Round-by-round notes on a minibinder against Hsp20

The target is the heat shock protein Hsp20 from Nitrososphaerota, possibly one domain of it.

Target sequence: MTKDQKPQFKAREAEAKNWVYDLIKGDNQFVFVAEVPGPDDKIMVRLIDGILYVRGSGGFSKEVIIEGSNEMQISDFKYRNGVLTLKIN

Starting minibinder sequence: MSKELRRAYRIRNALINFLDDPDAVKEIIAAAGWVNPSLYGENPGEYLYENAAFILKEDAGIDADPYDEDAIIAAARQWLKQTEALIKKLEAQQ

A model of the two together, with the target as the first chain:
């Protein structure tokens, strides 16, 4: 019985595909877009020390490192059709 | 004053307000840095103890039943004590 020596690569691919988000970098700003389980009153977000914390319904809990955002704030919050959009500047 | 000490003071003040008036739970959310769209809604107290239970878990590590008011109040008092101890520690480091 022979074990596959590369399970780590498949696990990393699965983790990346388990939660899809877009991070759009602009001049001194970011726009973050992701599917997050709602409704909107179950969603909480926080940006501290360059880490974006995202919490949704059903125990949804994710963290995203946003390099360059250490002194920025979340300045806008939109949630429609299961999609969260944040402006960070 | 350090960022940590300023945050600790904000949290302490928000906890005091919440223990005096549970409608002040939104102050705890804001003091801890969380943004929730319902904070801009018409009924900010609609999910009062659920929001308090969330913050207690995330920021204090205290599990409290969101449907048990006495448990939420006891947990908030515990977090206040923790926060006051943290403030004393941080002040001594200045």
């Amino acid at each position: 019985m022979t074990k596959d020596q590369k399970p780590q690569f498949k696990a990393r691919e699965a983790e990346a595909k388990n939660w899809v988000y877009d991070l759009i970098k602009g001049d001194n700003q970011f726009v973050f877009v992701a599917e997050v389980p709602g409704p909107d009153d179950k969603i909480m977000v926080r940006l501290i020390d360059g880490i974006l914390y995202v919490r949704g319904s059903g125990g949804f809990s994710k963290e995203v490192i946003i390099e360059g955002s250490n002194e920025m704030q979340i300045s806008d919050f939109k949630y429609r059709n299961g999609v969260l959009t944040l402006k960070i500047n | 004053m350090s960022k940590e000490l300023r945050r600790a003071y904000r949290i302490r003040n928000a906890l005091i307000n919440f223990l005096d008036d549970p409608d002040a739970v939104k102050e705890i959310i804001a003091a801890a840095g969380w943004v929730n769209p319902s904070l801009y809604g018409e009924n900010p107290g609609e999910y009062l103890y659920e929001n308090a239970a969330f913050i207690l878990k995330e920021d204090a590590g205290i599990d409290a039943d969101p449907y048990d008011e006495d448990a939420i109040i006891a947990a908030a008092r515990q977090w206040l004590k923790q926060t006051e101890a943290l403030i004393k520690k941080l002040e001594a480091q200045q």

The structures here are computed models, and whether each change helps or hurts binding is likewise a computer prediction that no measurement has confirmed.

Round 1 starts from the starting design, which serves as the template. Two mutations go in together: W to V at position 34 and P to N at position 37, both in the loop after the binder's second helix. In the template, W34 lies against the target's M44, V45, R46, Y53 and R55, while P37 touches the target's F77. Computed binding goes down by a large margin, so the template stays. The model does not place either new side chain reliably, so there are no new contacts to read. A likely reason is size: V is much smaller than W and cannot cover five residues, though N37 may share the blame.

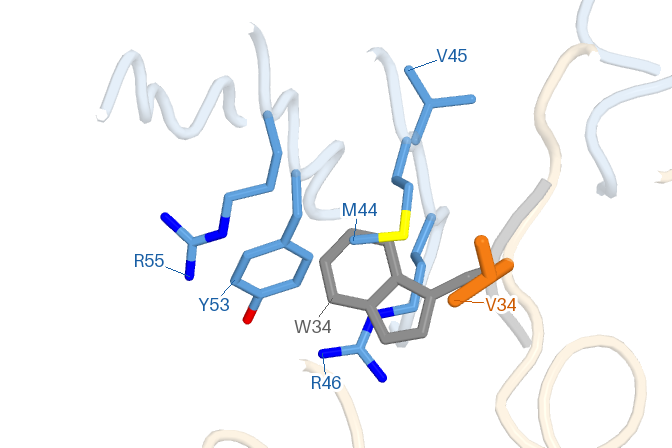
Close-up of W to V at position 34, with the old side chain in gray, the new one in orange and the target's M44, V45, R46, Y53 and R55 in blue. Each close-up shows one of several predicted models, with close polar atoms joined by dashes; the text counts only contacts that most of the models share.

Round 2 pairs K to D at position 3, in the first helix, with D to E at position 59, in the third. In the template, K3 forms a salt bridge (a pairing of opposite charges) with the target's E71, and D59 forms one with the target's R46. The pair is disfavored by the calculation, and the template is kept. Neither new side chain has a dependable position in the model. K3D swaps a positive charge for a negative one near the acidic E71, which probably costs something. D59E keeps its charge and is only one carbon longer, but the two effects cannot be separated.

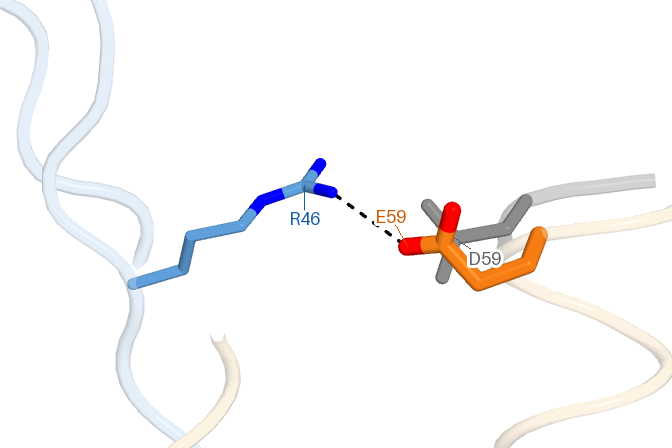
Close-up of D to E at position 59, with the target's R46.

Round 3 makes a single mutation, F to E at position 54 in the third helix. F54 rests on the target's M44 and R55, so an aromatic ring gives way to a negative charge. Predicted binding is improved, and F54E becomes part of the template. E54 now forms a salt bridge with the target's K42. Nearby in the loop, V35 gains contact with the target's V45 and I74, and P37 touches the target's D41 while S38 lets go of it. The gain plausibly comes from placing an acid among the target's basic side chains, K42 and R55.

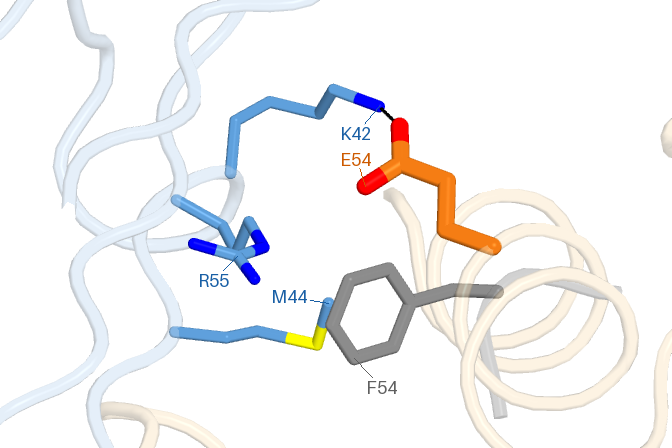
Close-up of F to E at position 54, with the target's K42, M44 and R55.

Round 4 combines V to Y at position 35, in the loop, with R to K at position 77, in the fourth helix. V35 bonds backbone to backbone with the target's V45, and its side chain touches V45, I74 and F77. R77 has no lasting contact with the target. Against the template, predicted binding is reduced, and neither mutation is kept. Y35 holds the same backbone bond and the same three neighbors, and K77 still touches nothing. Around them, N36 shifts its side-chain hydrogen bond from the backbone of the target's D41 to that of D40, N51 gains one to K42, and P37 loses D40 and D41. These contacts do not clearly explain the drop.

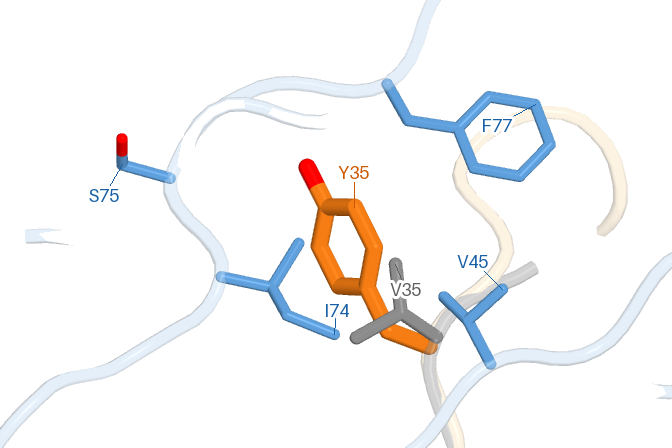
Close-up of V to Y at position 35, with the target's V45, I74, S75 and F77.

Round 5 tries V to Y at position 35 again, this time with Q to E at position 78 in the fourth helix. Q78, like its replacement, has no steady contact with the target. The calculation gives a predicted loss, and the template does not change. Y35 keeps the backbone pairing with the target's V45 and still touches V45 and F77, but no longer I74. A larger, more polar side chain may fit less comfortably beside the greasy I74, though with two mutations present that remains a guess.

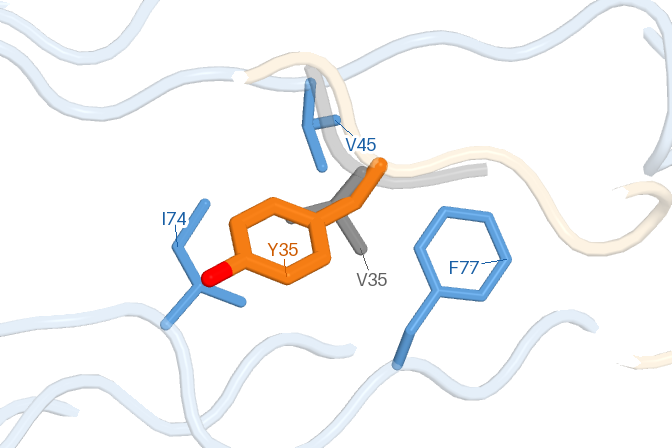
Close-up of V to Y at position 35, with the target's V45, I74 and F77.

Round 6 changes two acids in the third helix: E to S at position 50 and E to L at position 58. E50 only grazes the target's K42 in this template, while E58 forms a salt bridge with the target's R55. Computed binding falls a long way, and both acids stay. S50 makes a hydrogen bond to K42, and L58 lies against R55 without any charge to offer it. E54 swings into a salt bridge with R55 and touches M44, yet the prediction does not recover. Removing two negative charges that face basic target residues is the probable cause, with no way to divide it between them.

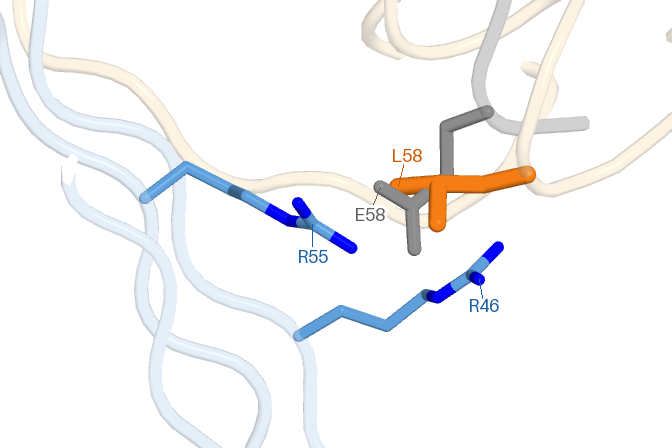
Close-up of E to L at position 58, with the target's R46 and R55.

Round 7 tests V to Y at position 35 alone. V35 has the contacts described before: the backbone pairing with the target's V45, and side-chain contact with V45, I74 and F77. Predicted binding is reduced again, and V35 remains in the template. Y35 reproduces every one of those contacts, so the list of neighbors gives no reason for the loss. What this round does settle is that the Y is disfavored here without any help from a change at position 77 or 78.

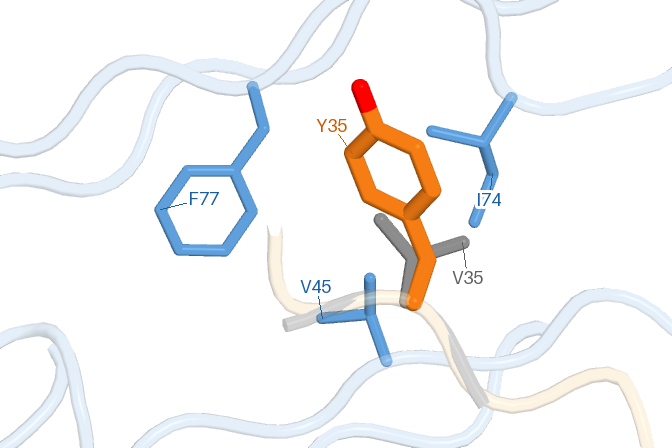
Close-up of V to Y at position 35 as a single change, with the target's V45, I74 and F77.

Round 8 keeps V to Y at position 35 and adds I to Y at position 29, in the second helix. I29 has no steady contact with the target in this template; V35 has its usual ones. Now the pair is favored by the calculation, and both mutations enter the template. Y29 settles on the target's M44, and Y35 keeps the backbone bond to V45 and touches V45 and F77. K3 trades its salt bridge with E71 for one with D49, and the backbone of Y47 bonds to D41. Since Y35 alone is predicted to hurt, Y29 appears to make the difference in its company, perhaps because its broad ring can cover M44. Y29 without Y35 is untested.

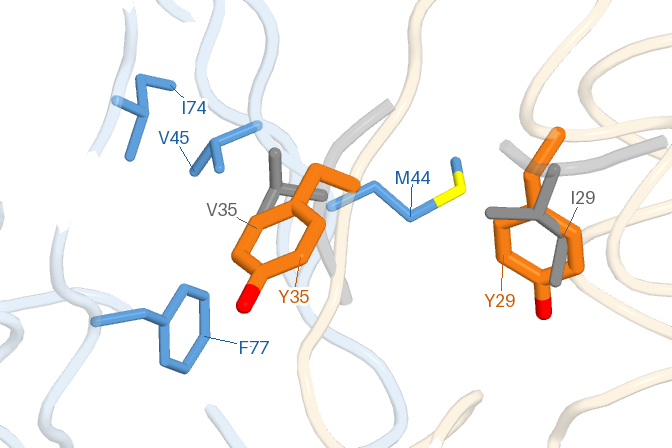
Close-up of V to Y at position 35 and I to Y at position 29, with the target's M44, V45, I74 and F77.

Round 9 turns to Y47 in the third helix and changes Y to K. Y47 lies against the target's P39, D41 and K42, and its backbone hydrogen-bonds to D41. Against the template, computed binding goes down, and Y47 is retained. K47 forms a salt bridge with D41, but the contacts with P39 and K42 are gone, and Y29 loses its hold on M44. The likely trade is a poor one: one charge pair replaces a broad aromatic surface, and the new positive charge sits in the neighborhood of the target's own K42.

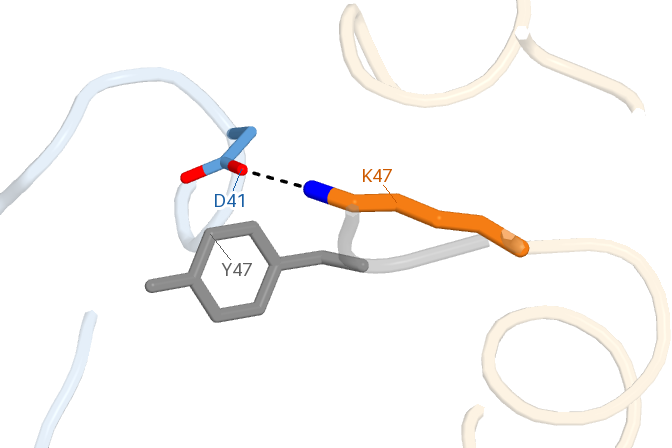
Close-up of Y to K at position 47, with the old binder laid onto the new pose and the target's D41 shown.

Round 10 changes N to Y at position 51, also in the third helix. The N51 side chain hydrogen-bonds to the backbone of the target's D41 and to K42, and it touches M44. A large predicted loss follows, and the template stands. Y51 finds no steady place on the target. N36 also drops its side-chain bonds to the backbone of D40 and I43, although K3 regains E71 and R7 reaches I48. The bulky ring probably cannot fit where the small, polar N does.

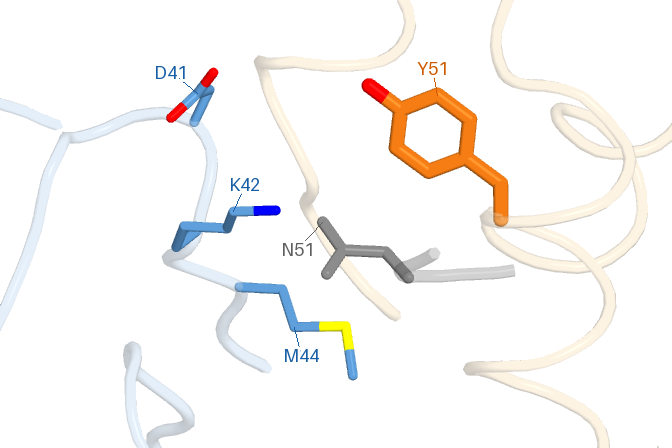
Close-up of N to Y at position 51, with the target's D41, K42 and M44.

Round 11 makes two mutations in the second helix, D to G at position 21 and K to R at position 26. Neither D21 nor K26 touches the target. Predicted binding is improved, and both mutations join the template. G21 and R26 do not touch the target either. Elsewhere, L48 comes to rest on the target's D41, and the N51 side chain moves its bond from the backbone of D41 to that of K42, while the backbone bonds from E46 and Y47 to D41 disappear. The contacts do not explain why this is a gain, and nothing shows which of the two matters.

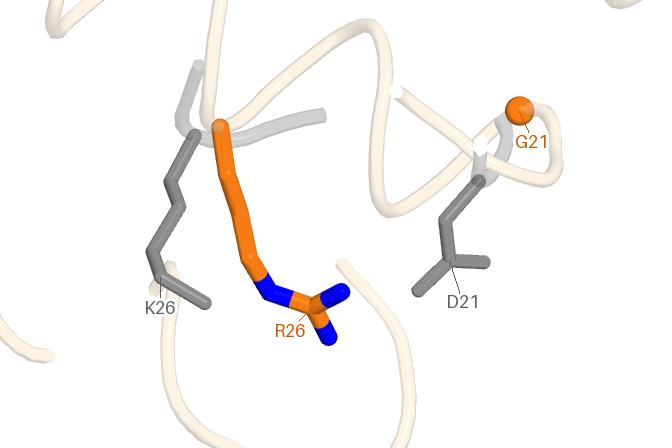
Close-up of D to G at position 21 and K to R at position 26, with the old binder laid onto the new pose and no target residue close enough to draw.

Round 12 swaps R to Q at position 10, in the first helix, and E to Q at position 58, in the third. R10 has no steady target contact; E58 holds its salt bridge with the target's R55. The outcome is a steep predicted drop, and the template is unchanged. Q58 still reaches R55, but through a hydrogen bond without the charge, and E54 takes over a salt bridge to R55. R7 also ends up near R46, positive beside positive. Losing the negative charge at 58 is a reasonable suspect, though R10Q is not cleared.

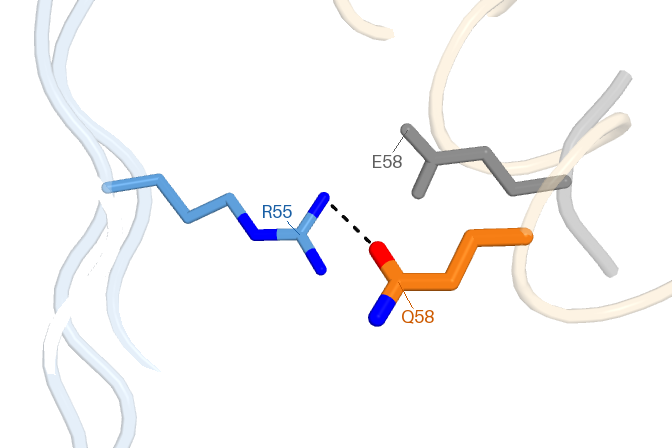
Close-up of E to Q at position 58, with the target's R55.

Round 13 pairs K to H at position 3 with W to I at position 34. K3 makes only slight contact with the target's D49 in this template, whereas W34 still covers M44, V45, R46, Y53 and R55. Predicted binding is reduced sharply, and both old residues stay. The model gives neither H3 nor I34 a trustworthy position. I is greasy like W but much smaller and not aromatic, so it probably leaves part of this surface uncovered; what H3 contributes is unknown.

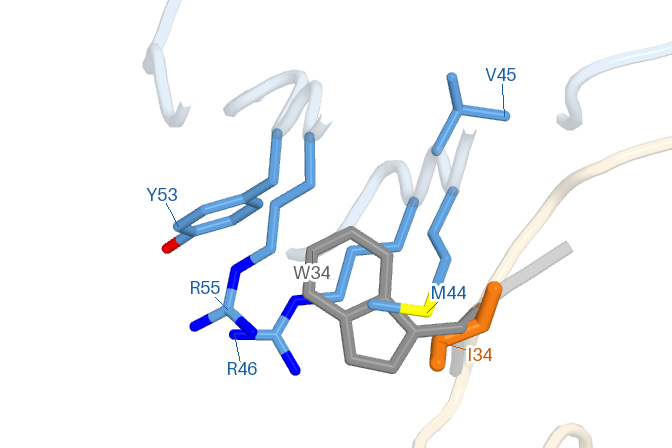
Close-up of W to I at position 34, with the variant laid onto the earlier design's pose and the target's M44, V45, R46, Y53 and R55 shown.

Round 14 is a single mutation, I to M at position 55 in the third helix. I55 sits against the target's M44. The calculation disfavors the change strongly, and I55 remains. M55 has only a faint contact with M44. Around it, E58 turns to R46, R7 comes near that same arginine, and L48 leaves D41. Both side chains are greasy, so polarity is not the issue; the longer, more flexible M may simply fit less snugly than the compact, branched I.

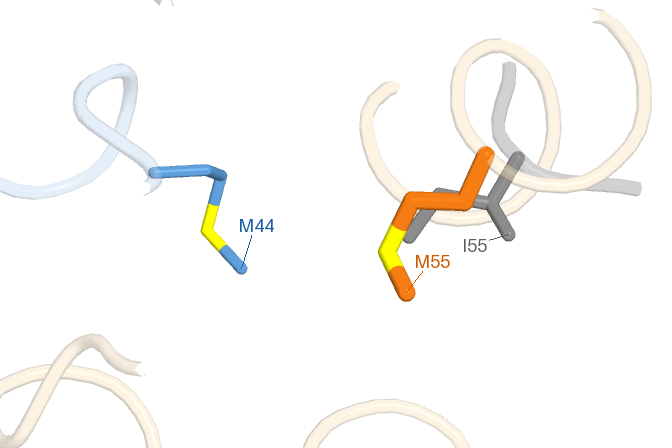
Close-up of I to M at position 55, with the target's M44.

Round 15 combines W to Y at position 34 with N to G at position 51. W34 has its five target neighbors, and N51 bonds through its side chain to the backbone of K42 and touches M44. Computed binding goes down heavily, so the template holds. Y34 keeps M44, V45, R46 and R55 but loses Y53, and G51 only grazes M44. New salt bridges from E54 to R55 and from E58 to R46 do not make up for it. Y is aromatic but smaller than W, and G has no side chain to bond with, so either change could plausibly cost binding.

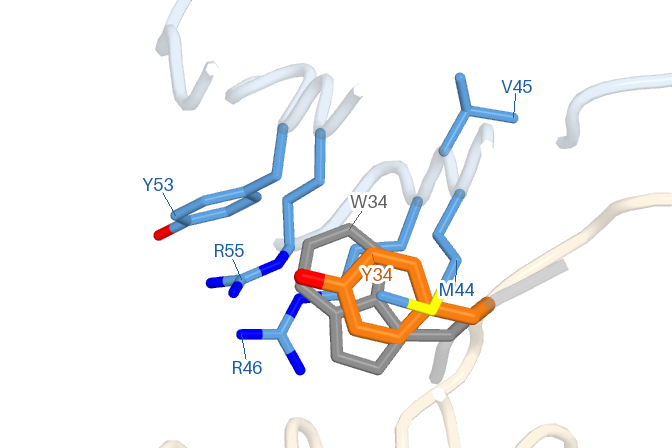
Close-up of W to Y at position 34, with the target's M44, V45, R46, Y53 and R55.

Round 16 changes N to D at position 36, in the loop. The N36 side chain hydrogen-bonds to the backbone of the target's D40 and I43. Predicted binding is reduced, and N36 is kept. D36 has no steady contact with the target. Y40 moves in to touch D40 and F77 and bonds to the backbone of I43, but P37 loses F77 and N51 loses its bond to K42. The two side chains are nearly the same size, so the added negative charge, close to the target's acidic D40 and D41, is the likelier problem.

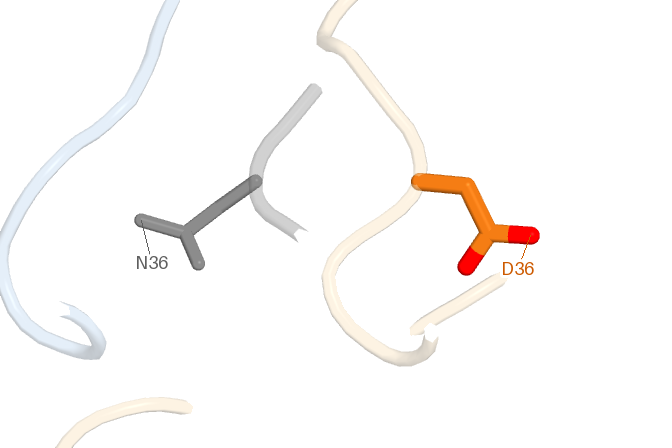
Close-up of N to D at position 36, with the old binder laid onto the new pose and no target residue close enough to draw.

Round 17 sets Y to I at position 47 beside N to G at position 51. Y47 covers the target's P39, D41 and K42; N51 bonds to the backbone of K42 and touches M44. There is a large predicted loss, and neither mutation is adopted. I47 makes only light contact with K42, and G51 makes none that lasts. I55 also comes away from M44, while new salt bridges link R6 to E71 and D59 to R46. Both replacements are smaller than what they replace, which probably strips contact from this face of the helix, but the shares are unknown.

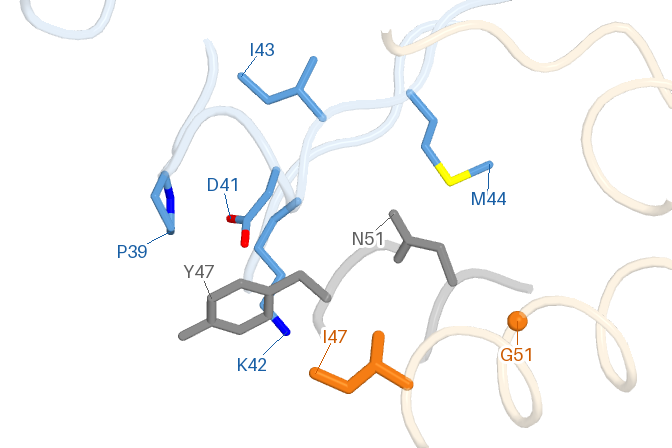
Close-up of N to G at position 51 and Y to I at position 47, with the target's P39, D41, K42, I43 and M44.

Round 18 joins K to V at position 3 with S to E at position 38, in the loop. K3 and S38 each touch the target only lightly, at D49 and D41 respectively. Even so, computed binding drops far below the template's, and the template remains. V3 has no steady contact, and E38 lies against D41 with its negative charge close to D40. Repulsion between these acids is the simplest explanation, although K3V removes a positive charge near D49 and may add to the loss.

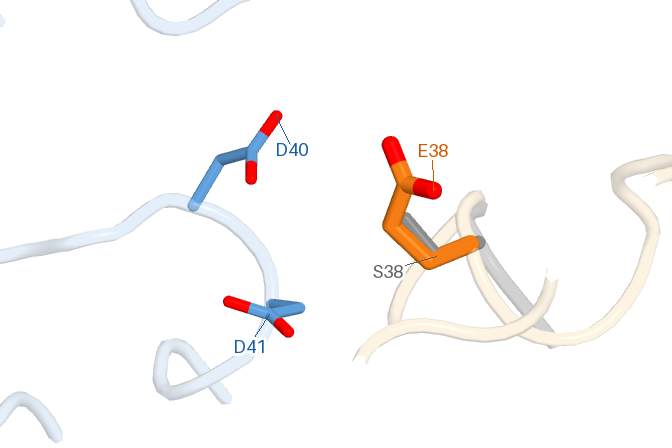
Close-up of S to E at position 38, with the target's D40 and D41.

Round 19 tries G to M at position 33, just before W34, and E to W at position 54. G33 brushes the target's V45 and R46, and E54 brushes R55. The pair is strongly disfavored by the calculation, and G33 and E54 stay. M33 reaches I48, and W54 spreads over M44 and R55, so contact is gained at both positions while predicted binding falls. L48 meanwhile leaves D41. Large side chains may crowd this part of the interface, and W54 also gives up a negative charge near R55; the two mutations cannot be told apart.

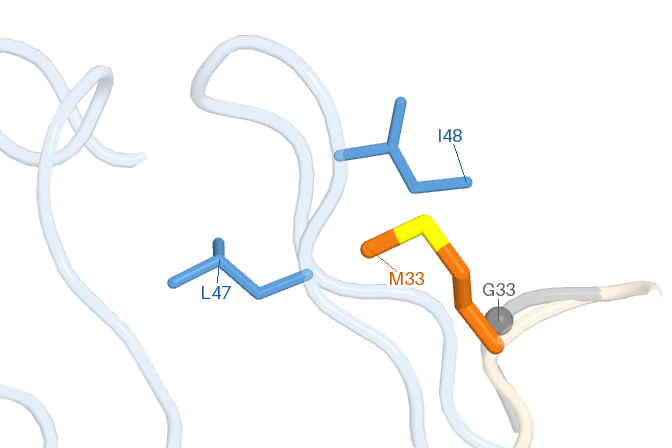
Close-up of G to M at position 33, with the target's L47 and I48.

The best design overall is the template set in round 11. It carries F54E, I29Y, V35Y, D21G and K26R, and its predicted binding is far better than that of the starting design.

Best design sequence: MSKELRRAYRIRNALINFLDGPDAVREIYAAAGWYNPSLYGENPGEYLYENAAEILKEDAGIDADPYDEDAIIAAARQWLKQTEALIKKLEAQQ

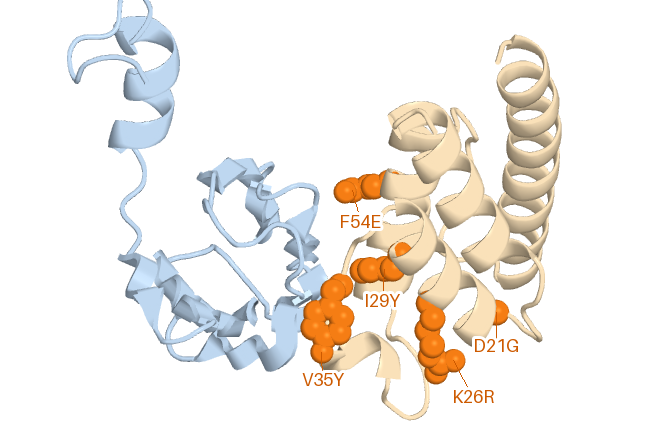
The whole complex of the best design, with the target in pale blue, the binder in pale orange and the side chains that differ from the start as orange spheres.

Taken together, the predictions favor a binder that covers the target's M44 to R46 strand and R55 with a large aromatic side chain, and meets the neighboring D40 to K42 stretch with well-placed polar and aromatic ones. Position 34 wants W: V, I and Y all come with large predicted losses, though always beside a second mutation. Position 55 wants the compact, greasy I against M44, since M alone is strongly disfavored.

Position 51 wants N, small and able to hydrogen-bond; Y alone is strongly disfavored, and G is too in both its pairings. Position 36 also wants N, because D loses the bonds to the target's backbone. Position 47 wants the broad ring of Y, with K worse alone and I worse in a pair. Y at 35 is favored only together with Y at 29, which rests on M44.

Acids suit the third helix where it faces K42, R46 and R55. E at 54 is favored over F, and E at 58 looks valuable, as do E50 and D59 with less certainty. Near the target's own acids, D40, D41 and E71, added negative charge is best avoided, and bulk at position 33 looks risky, though only paired changes speak to that. The benefit of D21G with K26R is a reminder that residues away from the interface can shift a prediction for reasons the contacts do not show.